A phenylalanine on one of the target's helices lay at the heart of the binding site, with acidic residues to one side and a stretch of isoleucines and basic residues to the other. The target was a transcriptional activator from Leuconostoc, or possibly one domain of it.

Target sequence: MIMDNSIIRITRNARGISQKKLGDLIGSQSMISRIENNQTSPTDYNLQKICNILNIPIDDYFNAVFGKKKQLINNQIKIRTSILQAR

Starting design, a 68-residue minibinder: SEEEEEEEEELELELSEMRQEYQQGLNFVTRFIRRLEARGPLSAADRETLRRARRRRRIFRERLEELA

Predicted complex (target, then binder):
């Protein structure tokens, strides 16, 4: 399973928090780096801590990681339906 | 025609990828909820997190039903 955790990196940078600082608060810098580079998935415990520290509502995380394709696919379906109907 | 068949195949592939993504999200959120419920007494913040996760689980279920 490929999980895109860029929301964590983007939000951490926006808050001005280094990987080292976040890692010191949660576990280790290497853990944060692996999560942000999509090399491992965060545990439920670590995800809650990361989101609390970075002030990310958990629903925003779920939407960013798993929800983005619906809009793109719906647009593609609408475009294709319009092409077929234009006959 | 071959153009219509190719477009239908591409659409089916895209729908299959979308179903896979929502199923992965449903599995992840379901596991997340189960583990949070098992922690014992929940703080107010944990209960809010649980409420949001349960709402997201319902959304993923509904999207999968739309694609069934």
């Amino acid at each position: 399973m490929i999980m895109d955790n860029s929301i964590i990196r983007i939000t951490r940078n926006a808050r001005g928090i280094s990987q080292k600082k976040l890692g010191d608060l949660i576990g280790s810098q290497s853990m944060i780096s692996r999560i942000e580079n999509n090399q491992t998935s965060p545990t439920d415990y670590n995800l809650q801590k990361i989101c609390n520290i970075l002030n990310i509502p958990i629903d925003d995380y779920f939407n960013a990681v798993f929800g983005k394709k619906k809009q793109l696919i719906n647009n593609q379906i609408k475009i294709r339906t319009s092409i077929l109907q234009a006959r | 025609s071959e153009e219509e068949e190719e477009e239908e195949e591409e659409l089916e592939l895209e729908l299959s990828e979308m179903r896979q993504e929502y199923q992965q999200g449903l599995n992840f959120v379901t596991r997340f909820i189960r583990r949070l419920e098992a922690r014992g007494p929940l703080s107010a913040a944990d209960r809010e997190t649980l409420r949001r996760a349960r709402r997201r689980r319902r959304i993923f279920r509904e999207r999968l039903e739309e694609l069934a």

Every verdict on binding came from scoring a predicted interface, so structures and outcomes alike were computed, not measured.

The binder's first helix ran along the site, laying Phe28 and Phe32 against that central target residue, Phe62. Its second helix brought arginines to the target's Asp59. Each trial was built on, and compared with, the best design so far, called the parent sequence.

The first trial combined Glu7Lys, Leu15Ile and Tyr22Phe in the first helix, and computed binding stayed about level. Glu7 had grazed the target's Arg80, Leu15 had rested on its Ile77 and Tyr22 on its Lys70. The variant could not be placed reliably, leaving the tie unexplained, and it was set aside.

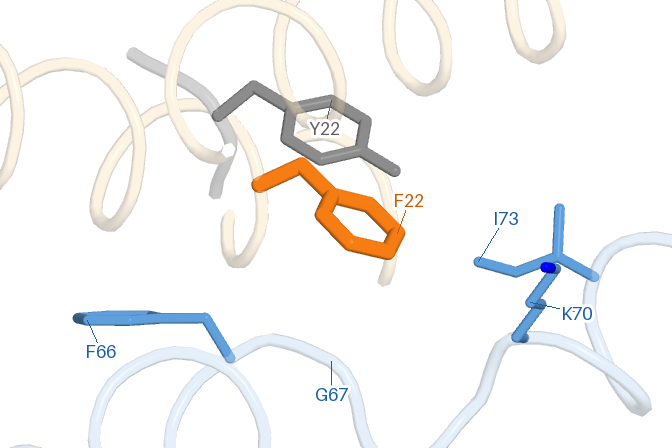
Tyr22Phe is shown with the old side chain gray, the new one orange, and target residues Phe66, Gly67, Lys70 and Ile73 blue. Only one of the repeated predictions is pictured each time, with dashes for its possible hydrogen bonds; only those that persist from model to model count as bonds in the text.

Val29Ala, also in the first helix, made little difference by the score and was not kept. Alanine touched the target's Phe62 as valine had, suggesting that a small side chain sufficed here.

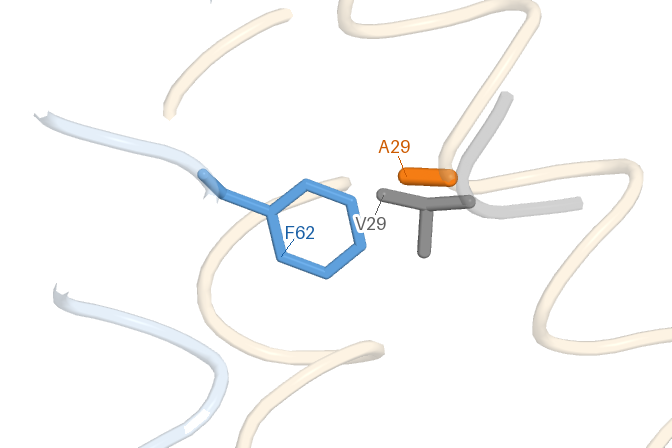
Val29Ala is shown beside target Phe62.

Phe60Thr, in the second helix, was predicted to impair binding. The ring had lain against the target's Phe66, and a short, polar threonine probably could not replace that aromatic contact, although the variant gave no trustworthy pose to inspect.

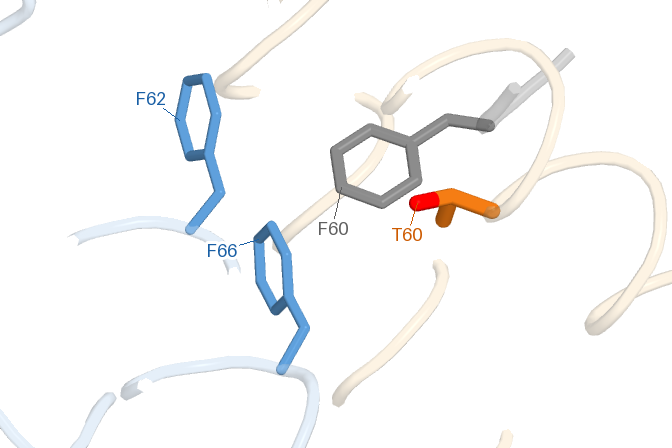
Phe60Thr appears with target Phe62 and Phe66.

With Phe28Arg, computed binding went up, and the variant became the parent sequence. The phenylalanine had sat among the target's Met3, Leu47, Phe62 and Phe66. Arginine kept Met3 and Phe62 and added a salt bridge to target Asp44, apparently suiting a border between greasy and acidic surface. The pose also shifted: binder Arg31 and Glu21 paired with target Asp44 and Lys69, respectively, while a few contacts elsewhere were lost.

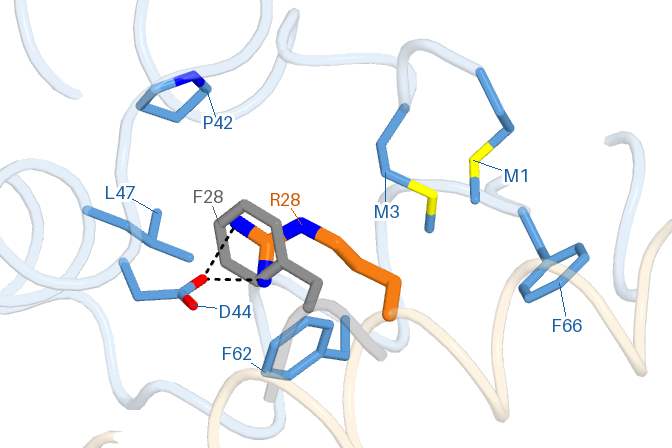
Phe28Arg is drawn among target residues including Met3, Asp44, Phe62 and Phe66.

One turn along, Phe32Asn underperformed badly in silico. Phe32 had nestled among the target's Asp44, Leu47, Gln48, Ile58 and Phe62. No dependable pose emerged with asparagine, which was presumably too small and polar for that largely hydrophobic pocket.

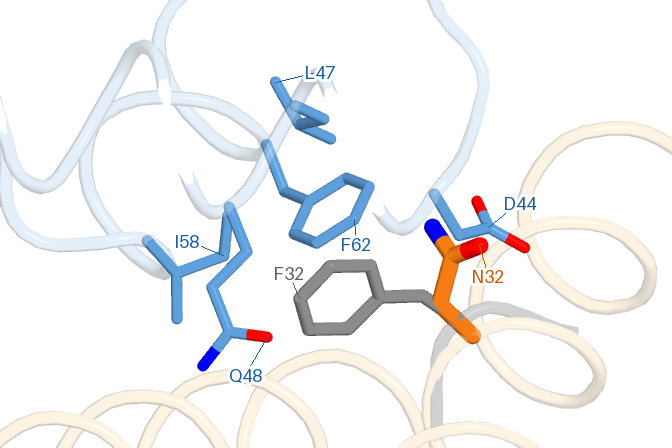
Phe32Asn, laid onto the parent's pose, is shown with target Asp44, Leu47, Gln48, Ile58 and Phe62.

At the same position, Phe32Met was inferior by the score. Methionine held only the target's Gln48 and Ile58, and binder Arg39 and Asp46 lost their hydrogen bonds to that glutamine. A flexible hydrophobic chain cost less than asparagine had, but the pocket seemed to need the breadth of a ring.

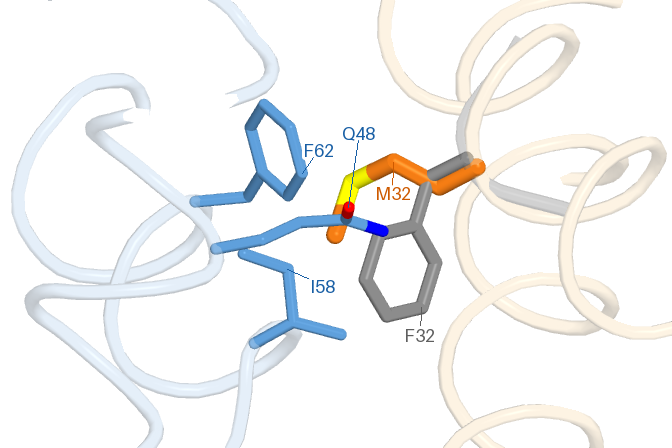
Phe32Met, with the old binder laid onto the new pose, appears beside target Gln48, Ile58 and Phe62.

Arg63Trp, in the second helix, was predicted to improve binding greatly and was carried forward. The arginine had no stable partner in the parent sequence, whereas tryptophan lay against the target's Gly67 and Lys70. Binder Glu66 also gained a salt bridge to that lysine. Plausibly the indole covered surface left open by the glycine, while removing a positive charge made the lysine easier to approach.

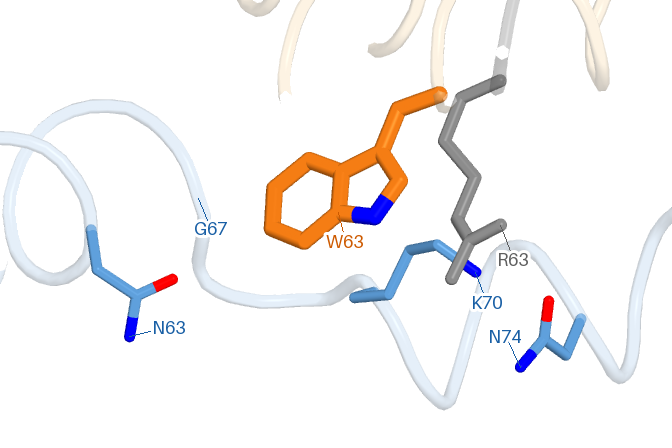
Arg63Trp is shown with target Asn63, Gly67, Lys70 and Asn74.

Leu67Thr, near the binder's C-terminus, left computed binding essentially unchanged and was not adopted. Threonine gave up leucine's contact with target Ile77, while binder Trp63 traded its packing for a hydrogen bond to target Asn74. The tryptophan may therefore have had more than one useful arrangement.

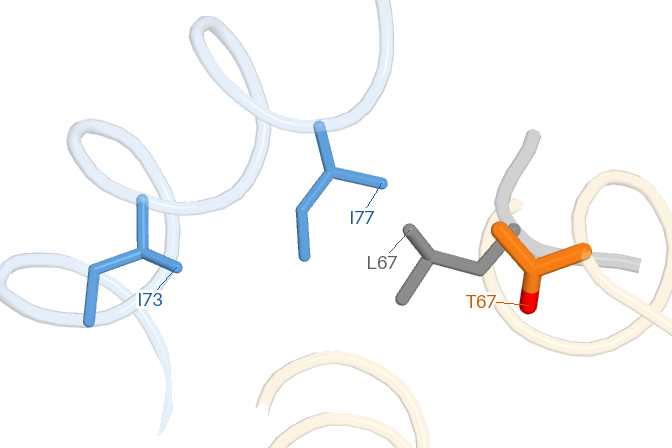
Leu67Thr is drawn near target Ile73 and Ile77.

Val29Pro was expected to hurt severely. Valine had touched the target's Phe62, and the proline variant could not be docked with confidence. Since alanine had been tolerated, the likely cause was the backbone: proline lacks the amide hydrogen a helix needs and could have bent the segment carrying binder Arg28 and Phe32.

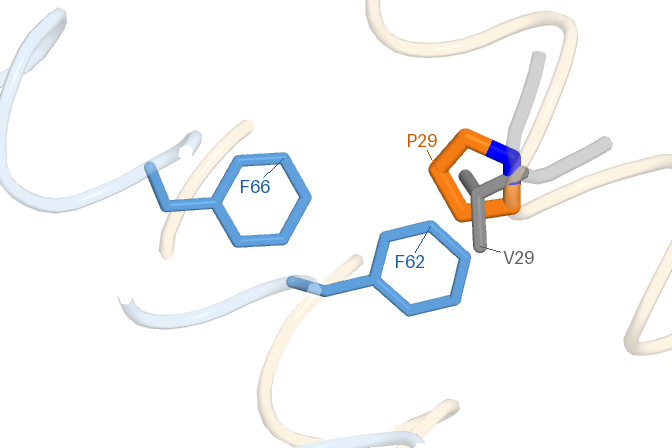
Val29Pro appears with target Phe62 and Phe66.

Early in the first helix, Glu8Ile roughly tied with the parent sequence by the score and was dropped. A salt bridge to target Arg87 gave way to hydrophobic contact with target Ile83, seemingly an even exchange.

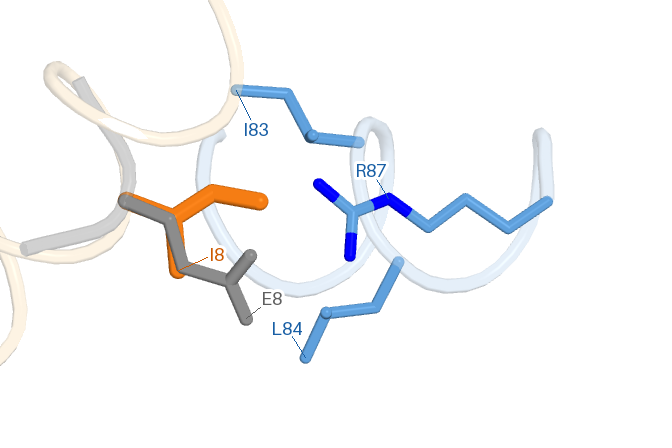
Glu8Ile is shown beside target Ile83, Leu84 and Arg87.

The next trial joined Phe32Leu, Arg52Ile and Leu67Gly, and computed binding fell sharply. Phe32 had filled its pocket, Arg52 had touched target Pro57 and paired with target Asp59, and Leu67 had met target Ile77. The earlier trials made the lost ring a suspect, but with three changes and no credible pose, the blame could not be assigned.

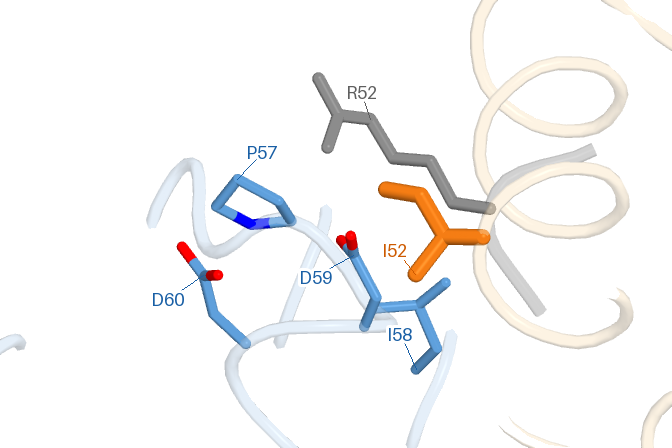
Arg52Ile, laid onto the parent's pose, is drawn with target Pro57, Ile58, Asp59 and Asp60.

Glu21Ile, midway along the first helix, outperformed the parent sequence in silico and replaced it. Glutamate had leaned on the target's Phe66; isoleucine did so too and also reached its Met1. A nonpolar side chain was probably a better neighbor for that ring than a carboxylate.

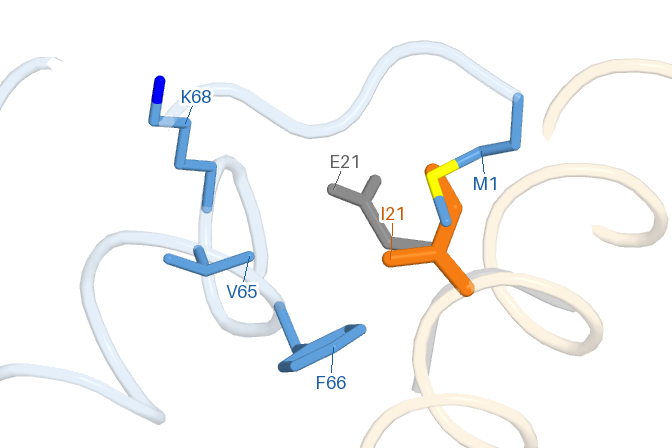
Glu21Ile appears with target Met1, Val65, Phe66 and Lys68.

Together, Leu15Phe, Arg56Leu and Glu66Ile were predicted to impair binding. Phe15 extended its contacts from target Ile77 to Gln76 and Arg80. However, Leu56 lost arginine's hydrogen bond to target Asn63, and Ile66 met target Ile77 instead of forming a salt bridge with its Lys70. The added packing may not have repaid the lost polar contacts, though no change was tested alone.

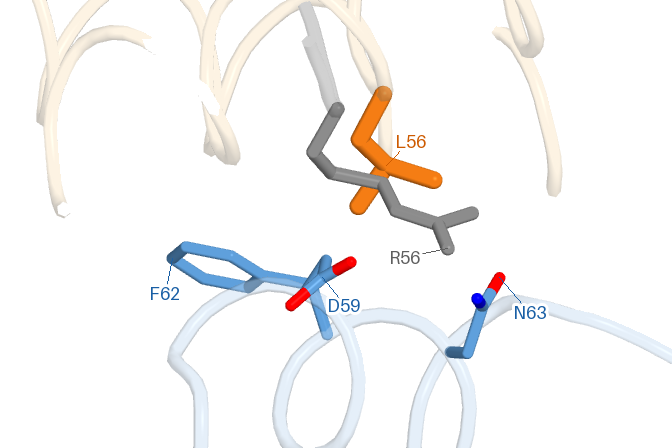
Arg56Leu is shown against target Asp59, Phe62 and Asn63.

The combination of Tyr22Trp, Arg35Met and Ala45Gln was superior by the score and became the parent sequence. Tyrosine had hydrogen-bonded to the target backbone at Lys68 and Lys70; tryptophan bonded to it at Phe66 and lay on the target's Lys70 and Ile73. Met35 surrendered a salt bridge to target Asp44 but spread across Asp44, Tyr45 and Gln48. In the second helix, Gln45 hydrogen-bonded to target Asn52, where alanine had made no lasting contact. Any of the three could have contributed.

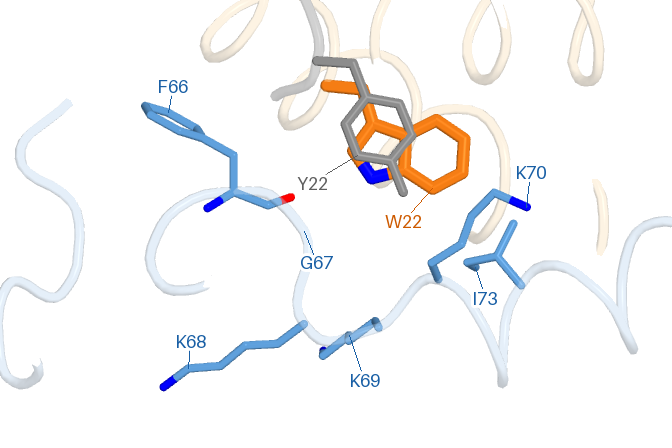
Tyr22Trp is drawn with target Phe66 through Lys70, and Ile73.

Computed binding went down steeply with Trp22Glu, Gly25Trp and Arg28Ile. The changes removed Trp22's indole and Arg28's links to target Asp44 and the Pro42 backbone, and added bulk where glycine had just brushed target Phe66. Lost contacts and crowding were both plausible causes, but the pose was too uncertain to distinguish them.

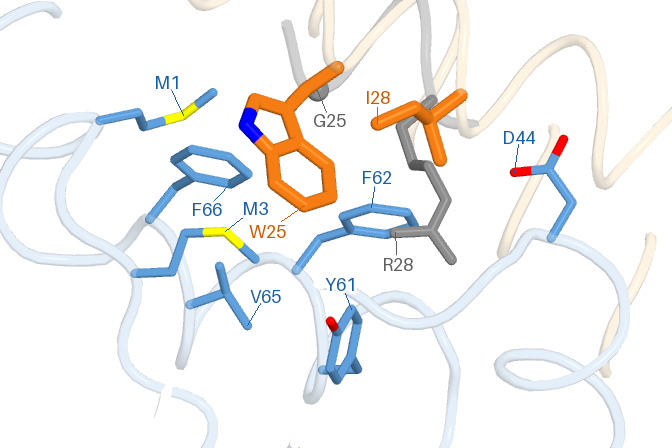
Arg28Ile and Gly25Trp appear among target residues including Met3, Asp44, Phe62 and Phe66.

A trial of Met18Val, Trp22Tyr and Asp46His underperformed in silico. Val18 kept target Ile73 but lost methionine's contact with Lys69. Tyr22 settled on target Phe66 and Gly67 without tryptophan's backbone hydrogen bond, and His46 lost aspartate's bond to target Gln48. Several modest losses may have added up.

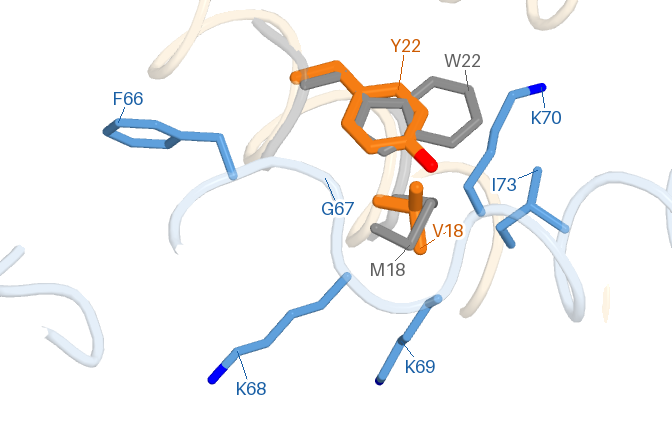
Trp22Tyr and Met18Val are shown with target Phe66 through Lys70, and Ile73.

The best design overall carried Glu21Ile, Tyr22Trp, Phe28Arg, Arg35Met, Ala45Gln and Arg63Trp. It was far superior to the start by the score, with a confidently predicted interface.

Final sequence: SEEEEEEEEELELELSEMRQIWQQGLNRVTRFIRMLEARGPLSAQDRETLRRARRRRRIFREWLEELA

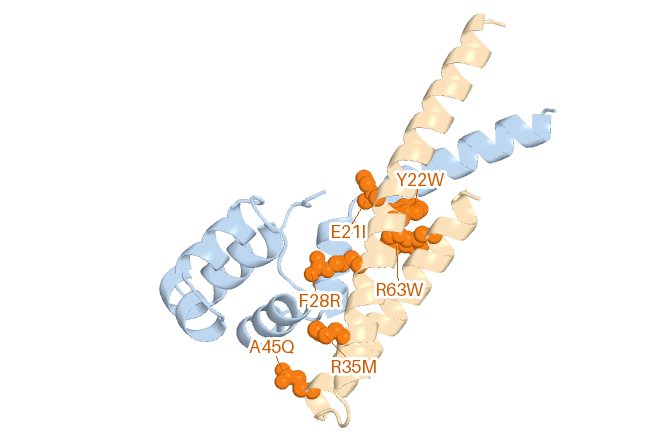
The final complex is shown with the target pale blue, the binder pale orange, and side chains that differ from the start as orange spheres.

The predictions favored a binder that covered the target's Phe62 and Phe66 with hydrophobic side chains: phenylalanine at binder positions 32 and 60, and isoleucine at 21. They preferred arginine at 28, where that patch met target Asp44, and tryptophan at 63, beside target Gly67 and Lys70. Binder Trp22, Met35 and Gln45 were favored as a group. Around this core, the best design kept polar partners for the target's Gln48, Asp59 and Lys70, though their separate worth was untested.

Binder positions 8, 29 and 67 each tolerated a substitution. The predictions argued against shrinking the rings at 32 or 60, putting proline within the first helix, and combinations that stripped hydrogen bonds and salt bridges without supplying new ones.